Nanobody recognition of Zymomonas mobilis gluconolactonase

A protein surface rich in charged and polar groups is already well served by water, so a binder must replace the hydrogen bonds it displaces. The site considered here, on gluconolactonase from Zymomonas mobilis, poses this problem. It consists mostly of loops, where aspartates and glutamates lie among arginines and a few aromatic rings.

The target sequence is: NGSTIGKITKFSPRLDAILDVSTPIEVIASDIQWSEGPVWVKNGNFLLFSDPPANIMRKWTPDAGVSIFLKPSGHAEPIPAGQFREPGSNGMKVGPDGKIWVADSGTRAIMKVDPVTRQRSVVVDNYKGKRFNSPNDLFFSKSGAVYFTDPPYGLTNLDESDIKEMNYNGVFRLSPDGRLDLIEAGLSRPNGLALSPDETKLYVSNSDRASPNIWVYSLDSNGLPTSRTLLRNFRKEYFDQGLAGLPDGMNIDKQGNLFASAPGGIYIFAPDGECLGLISGNPGQPLSNCCFGEKGQTLFISASHNVVRVRTKTFG

The starting nanobody is: QVQLQESGGGLVQPGSSLRLSCAASGFTFSNYWMHWVRQAPGKGPEWVSIIGRTGSTTEYETSVKGRFSISRDNPSKTLYLQMNSLRPEDSAVYYCARESGKDRYESGTYYFDYRGQGTQVTVSS

Co-folded model of the target and the binder:
């Protein structure tokens, strides 16, 4: 609607290759109950994003603004009383089949949606006979494998939910041939994730205020983790500075720069781990996730009750 | 400095109506999404309703939808909750709450950085 929010902060001159700090953070959608999980659908040139508490998947185009794409986006109505904090869809990506793959918190599954017919189908909903908690985000490898996170955020009472079947909150890898691997079970709140362009690294955020970390996993040739290191801890930003958000969604550009949500906004890290800059909302406004879209030089960001965009010099 | 003052509660019979008000000061009221939350004795907080900055977007917890109506008047910095067809299970202290995105936790999908002292609603025959 022509308005802007926030600001961009430069921590390194290396940011100048990625974006101009004077670039506006433009509001493209307002009055959203809660925005999450944006994805750009190139075939058709539109943005989809989730509204998990509303149980709606929303569509945005420059000509028409915001409209409903799917309602319900997640759990079928009626919602079982007292079981879900967020019955809707969350993270989304366009899969190798051209369909929208969805971390569907309310359905407790990885789902896929045909972008033309809008039909929904289950990809996977359990591991070794136990239902997932409430999948939150996902990311594809070039080979078509999908990594996804399974925190309890969709469930009432989180880890103590009456319907939770697993005693952990997993990070999983689903191979193109259907093999499902639990690749990390030790994180308290796994959330966003991304692969480096050469697929030697998997980044995973942990949204726990006690352990607000972004982790980097080294991957072997089969796409499985062999070790991990800490990219960044955000306890100071969360507790000392009172900044909004927790480590959350992320995405990566073609050069391997990581765009990661954490307390304060979307942080930009170079492949070597140097923090280059920060895209912030207004005070108290978290920026929860992002995706590249249009011709690859637009970063779309879910910003609580808004969706915003930032023009970049880099390509997603 | 942020202040929220609820009023309008009382003791009523089932089927009655009440209108709650919340006077806001110390912040730019029209910039915030606002909520009603309630808490019955011995229970955790329960989210009731949300209203967007302009008043055009509203939503309700399932058990109150169709009976309760949230509204706001930005010039007077006042939030309202019209409660019709009251039932004994609606008995609670009702709080108006200002939304913050810092963290989401147990009262629903939203985090509240400020709430008022509450107003008691008691529905008994």
């Amino acid at each position: 609607n022509g308005s802007t929010i926030g600001k961009i902060t430069k921590f390194s001159p290396r940011l100048d290759a990625i974006l101009d700090v004077s670039t506006p953070i433009e509001v493209i959608a307002s009055d959203i109950q809660w925005s999450e999980g944006p994805v750009w659908v190139k075939n058709g040139n539109f943005l989809l994003f989730s509204d998990p508490p509303a149980n709606i998947m929303r569509k945005w185009t420059p000509d028409a603004g915001v409209s409903i794409f799917l309602k319900p986006s997640g759990h079928a109505e009626p919602i079982p009383a007292g079981q879900f904090r967020e019955p809707g869809s969350n993270g989304m990506k366009v899969g190798p089949d051209g369909k929208i793959w969805v971390a569907d918190s309310g359905t407790r599954a990885i789902m896929k949606v045909d972008p033309v017919t809008r039909q929904r189908s289950v990809v996977v909903d359990n591991y070794k006979g136990k239902r997932f908690n409430s999948p939150n985000d996902l990311f594809f490898s070039k080979s078509g494998a999908v990594y996804f996170t399974d925190p309890p955020y969709g469930l009432t009472n989180l880890d103590e939910s009456d319907i939770k079947e697993m005693n952990y909150n997993g990070v999983f890898r689903l191979s193109p041939d259907g093999r499902l691997d639990l690749i990390e079970a030790g994180l308290s709140r796994p959330n966003g994730l991304a692969l480096s362009p050469d697929e030697t690294k998997l980044y995973v955020s942990n949204s726990d205020r006690a352990s607000p970390n972004i982790w980097v996993y080294s991957l072997d040739s089969n796409g499985l983790p062999t070790s991990r290191t800490l990219l960044r801890n955000f306890r100071k930003e969360y507790f000392d500075q009172g900044l909004a958000g927790l480590p959350d969604g992320m995405n990566i550009d073609k050069q391997g720069n990581l765009f990661a949500s954490a307390p304060g906004g979307i942080y930009i890290f170079a492949p070597d781990g140097e923090c280059l800059g920060l895209i912030s909302g207004n005070p108290g406004q978290p920026l929860s996730n992002c995706c590249f879209g249009e011709k690859g030089q637009t970063l779309f960001i879910s910003a609580s009750h808004n969706v915003v965009r930032v023009r970049t010099k880099t390509f997603g | 400095q942020v202040q929220l003052q609820e009023s309008g509660g009382g003791l009523v019979q089932p089927g009655s109506s009440l209108r709650l008000s919340c006077a806001a000061s110390g912040f730019t009221f029209s910039n915030y999404w606002m909520h009603w939350v309630r808490q019955a004795p011995g229970k955790g907080p329960e989210w009731v309703s949300i209203i967007g900055r302009t008043g055009s977007t509203t939503e309700y917890e399932t058990s109150v939808k169709g009976r309760f109506s949230i509204s706001r008047d930005n010039p007077s910095k006042t939030l309202y909750l019209q409660m019709n067809s009251l039932r004994p299970e609606d008995s609670a202290v009702y709080y108006c709450a200002r939304e913050s995105g810092k963290d989401r936790y147990e009262s629903g999908t939203y985090y509240f950085d400020y709430r008022g002292q509450g107003t008691q609603v008691t529905v008994s025959s």

Residues are numbered sequentially along each chain, not by an antibody scheme. All structures and outcomes here are computed predictions, and real binding may differ. Each variant is compared with the parent sequence, the best design up to that point.

The first variant is G52T, in the binder's CDR2, where Gly52 has no steady contact with the target. Predicted affinity is lower. The variant cannot be placed reliably on the target, so no contacts explain the loss, and glycine stays.

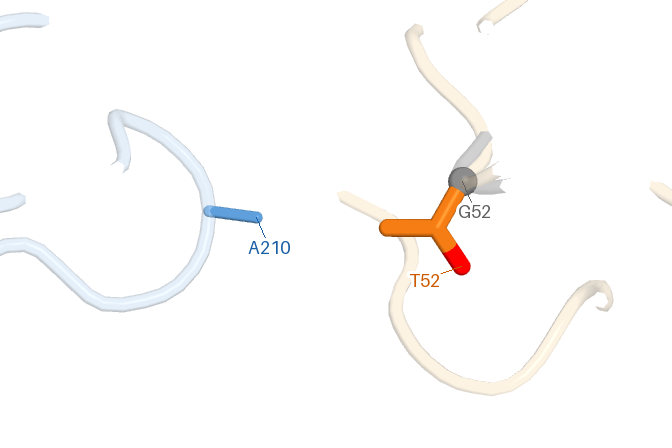
G52T is shown near target Ala210, with the old residue overlaid in gray, the new one in orange and the target in blue. Only one of the repeated predictions is pictured each time, with dashes for its possible hydrogen bonds; the text counts only contacts that most of the models share.

W33T replaces a CDR1 tryptophan that rests against target Asp31, Ile32, Gln33 and His305. This variant has lower predicted affinity and no well-defined binding mode. Threonine is probably too small to cover the same patch, and the tryptophan is retained.

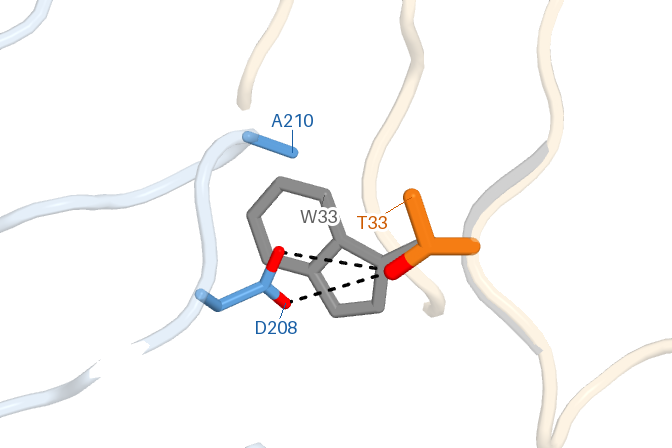
W33T is overlaid on its parent, with target Asp208 and Ala210.

G52A adds a methyl group to the CDR2 glycine, which has no regular partner. The result is lower predicted affinity, and the parent sequence stands. The modelled placement is uncertain, leaving the cause open.

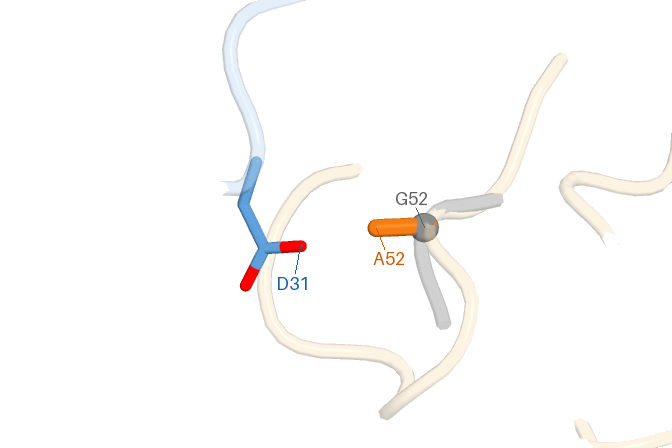
G52A is shown with target Asp31.

G52S gives the same glycine a small hydroxyl-bearing side chain. Predicted affinity is much higher, and this becomes the parent sequence. Ser52 only grazes target Asp31, but binder Ser56 gains a hydrogen bond to that aspartate and binder Tyr105 meets target Ser207, while binder Lys102 leaves target Ala244. Serine may settle the loop beside the carboxylate in a way that alanine, lacking the hydroxyl, and threonine, with its extra methyl, cannot.

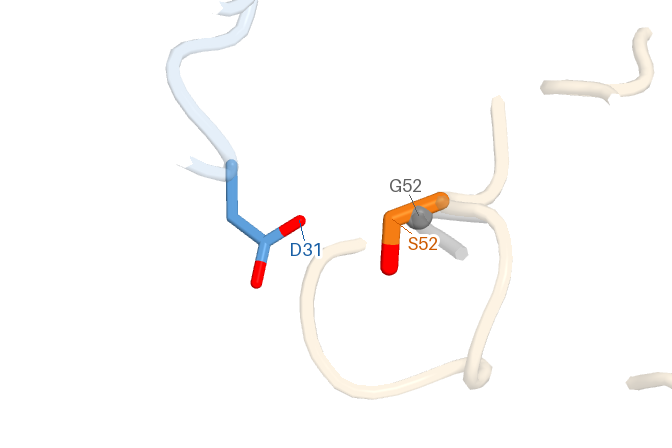
G52S is shown with target Asp31.

E99D shortens a CDR3 glutamate that lies against target His305 and hydrogen bonds to it. The variant is much lower in predicted affinity and is set aside. No dependable complex emerges, but since the charge is unchanged, the likely fault is that aspartate cannot reach the histidine.

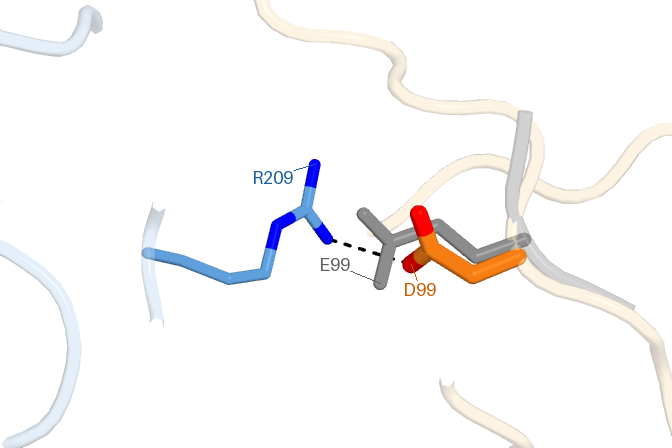
E99D is overlaid on its parent, with target Arg209.

W33F puts a smaller aromatic ring in place of the tryptophan, which now touches target Asp31, Gln33 and His305. Predicted affinity is much lower, and Trp33 stays. The binder's position is unresolved, though the result suggests that aromatic character alone is insufficient here.

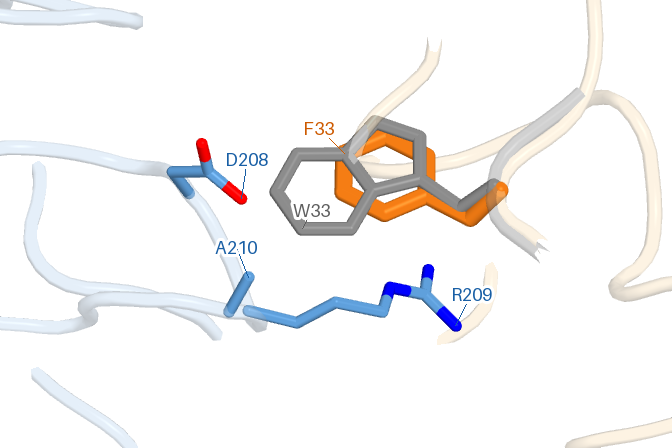
W33F is overlaid on its parent, with target Asp208, Arg209 and Ala210.

G108I/T109Q alters two CDR3 neighbors. The Gly108 backbone hydrogen bonds to target Arg85, while Thr109 touches target Pro53 and bonds to Glu86. Predicted affinity is essentially unchanged, and neither mutation is kept. Ile108 leans on Arg85, and Gln109 contacts target Trp34 while preserving the bond to Glu86. Elsewhere, hydrogen bonds to target Gly284 and Tyr238 disappear, so gains and losses may cancel.

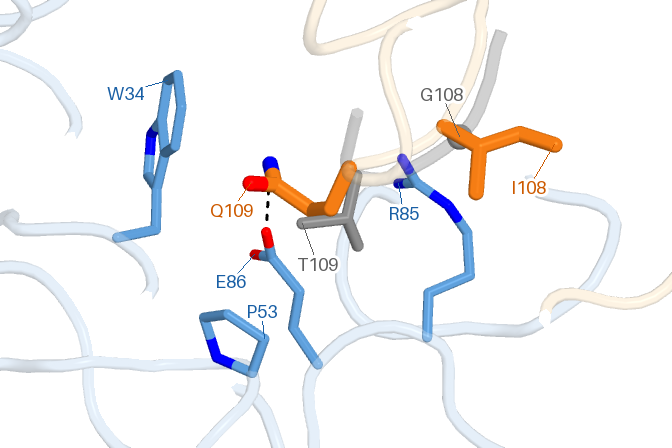
G108I/T109Q is shown with target Trp34, Pro53, Arg85 and Glu86.

R104H changes a CDR3 arginine that lies against target Trp34, forms salt bridges with Glu36 and Glu86, and bonds through its backbone to Arg85. Lower predicted affinity follows, so arginine remains. His104 touches target Tyr153 instead, and the salt bridges are gone, as are the loop's backbone bonds to target Gly245 and Gly284. A short, mostly neutral imidazole seems a poor partner for these carboxylates.

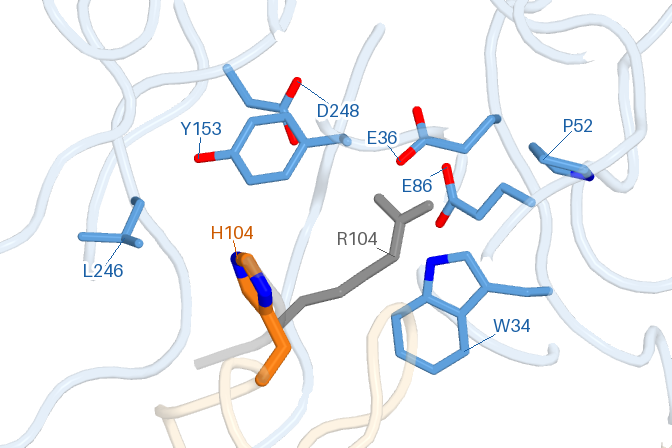
R104H is shown among target residues including Trp34, Glu36, Glu86 and Tyr153.

T54S/E59N combines two CDR2 mutations. Thr54 has no steady contact, and Glu59 rests on target Gln33. Predicted affinity is higher, and both are carried forward. Ser54 brushes target Asp31, Asn59 adds a hydrogen bond to Gln33, and binder Trp33 regains target Ile32, although salt bridges to target Arg209 and Glu36 are lost. A neutral amide may suit Gln33 better than a carboxylate does, but neither mutation can be credited separately.

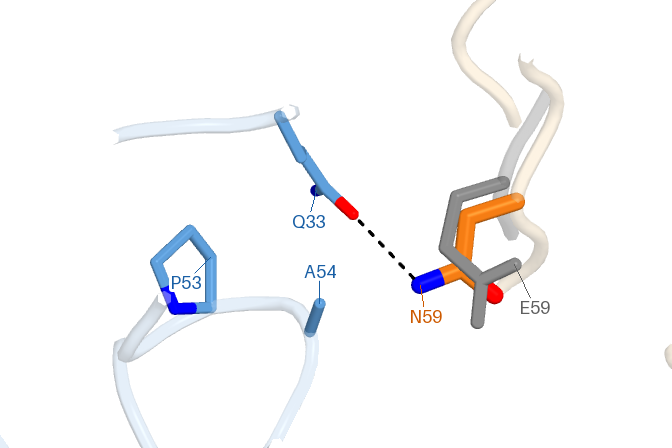
E59N is shown with target Gln33, Pro53 and Ala54.

W33Y places a phenol where the binder's indole covers target Asp31, Ile32, Gln33 and His305. This gives much lower predicted affinity, with no trustworthy placement, and the parent sequence is retained. Taken with threonine and phenylalanine, tyrosine suggests that the patch needs the breadth and shape of the fused rings.

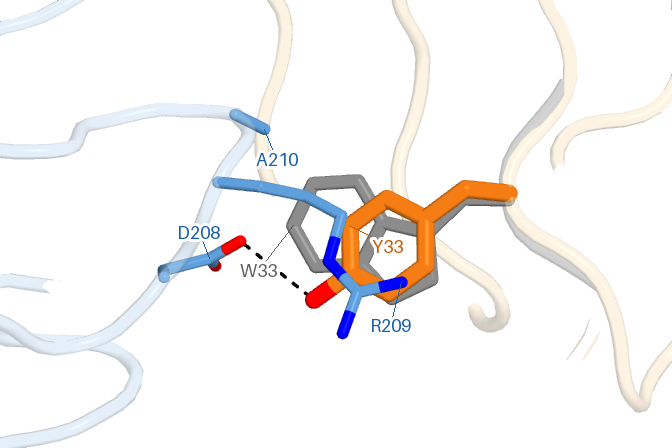
W33Y is overlaid on its parent, with target Asp208, Arg209 and Ala210.

K102Y replaces a CDR3 lysine that touches target Tyr238 and shares a backbone hydrogen bond with Gly245. With much higher predicted affinity, the variant becomes the parent sequence. The binder shifts on the target, and Tyr102 lies against target Trp34. Binder Ser52 and the backbones of Arg53 and Ser54 gain hydrogen bonds to target Asp31, while binder Tyr105 loses one to target Glu36. The benefit plausibly comes from both the aromatic contact and the reseating of CDR2.

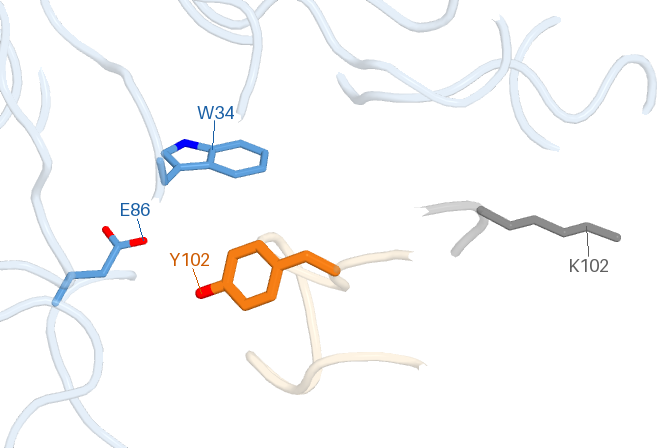
K102Y is overlaid on its parent, with target Trp34 and Glu86.

R104K exchanges one cation for another. In this parent sequence, Arg104 contacts target Trp34 and Tyr153, pairs with Glu36, Glu86 and Asp248, and bonds through its backbone to Arg85. Predicted affinity is lower, and arginine is kept. Lys104 holds most of these partners but loses Glu86 and Tyr153. Its compact ammonium group probably cannot span three carboxylates as the broad, flat guanidinium does.

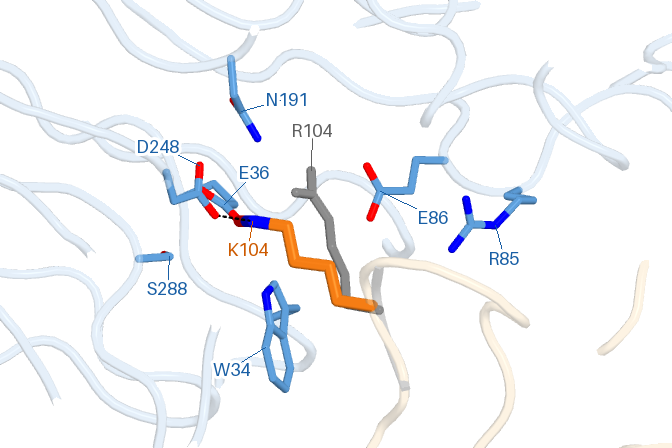
R104K is shown among target residues including Trp34, Glu36, Glu86 and Asp248.

R104T puts a short, neutral side chain into the same cluster of acids and rings. Here predicted affinity is much lower, and the mutation is dropped. Thr104 keeps the contact with target Trp34 and the backbone bond to Arg85, but all three salt bridges vanish, along with two CDR2 backbone bonds to target Asp31. Together, the substitutions at this position imply that both charge and reach matter.

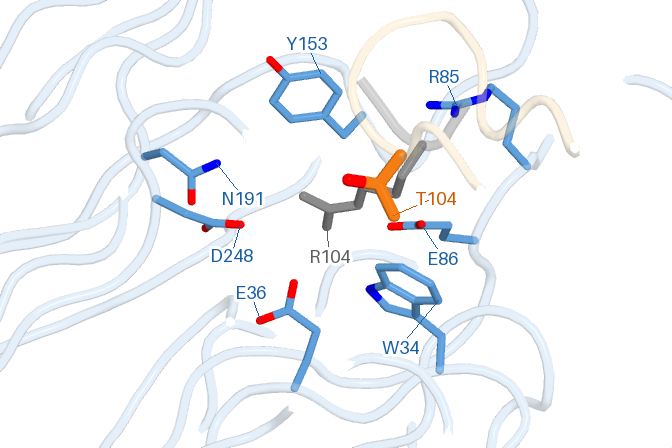
R104T is shown among target residues including Trp34, Glu36, Arg85, Glu86 and Asp248.

G108Q adds a polar side chain to a CDR3 glycine that now only skims target Arg85. Predicted affinity stays about the same, so the parent sequence stands. Gln108 hydrogen bonds to Arg85 and to the backbone of target Tyr153, and touches target Leu158, while binder Arg104 loses its backbone bond to Arg85. The cost of ordering and desolvating a flexible amide may offset the new contacts.

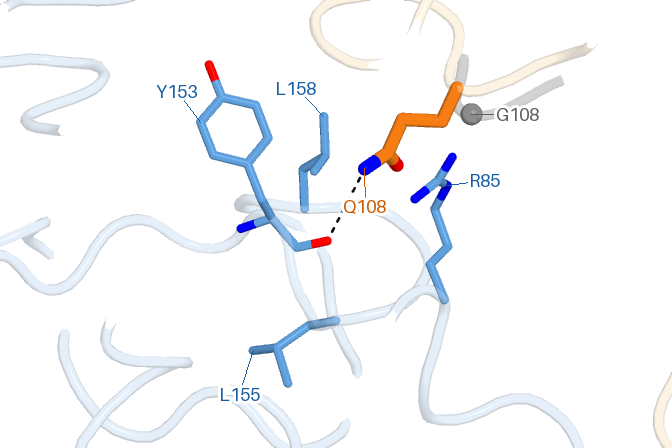
G108Q is shown with target Arg85, Tyr153, Leu155 and Leu158.

The best design overall carries G52S/T54S/E59N/K102Y. Its predicted affinity is much higher than that of the starting nanobody, and its interface is modelled with confidence.

Its sequence is: QVQLQESGGGLVQPGSSLRLSCAASGFTFSNYWMHWVRQAPGKGPEWVSIISRSGSTTNYETSVKGRFSISRDNPSKTLYLQMNSLRPEDSAVYYCARESGYDRYESGTYYFDYRGQGTQVTVSS

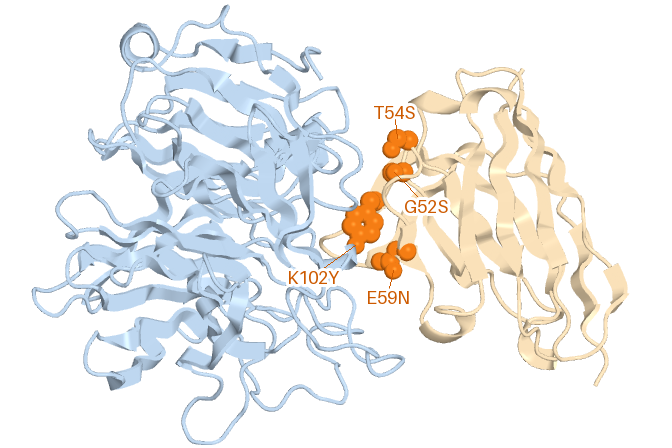
The whole final complex is shown with the target in pale blue, the binder in pale orange and the side chains of G52S/T54S/E59N/K102Y as orange spheres.

For this target, the predictions favor a binder that engages two neighboring patches. At the first, binder Trp33 covers target Asp31, Ile32, Gln33 and His305, and binder Glu99 reaches the histidine. Small polar CDR2 residues complete this patch: serine at position 52 beside Asp31, and Ser54 with Asn59, favored as a pair, facing Asp31 and Gln33. At the second, binder Arg104 pairs with target Glu36, Glu86 and Asp248, while binder Tyr102 offers a ring to target Trp34. Binder Tyr105 and Tyr110 also contact the target in the model, though their importance is untested.

The predictions disfavor smaller side chains at binder position 33, even aromatic ones, as well as alanine or threonine at 52, a shorter acid at 99, and histidine, lysine or threonine at 104. Larger side chains at 108 and 109 add contacts without raising predicted affinity. At this site, exact length and shape appear to count for more than chemical resemblance.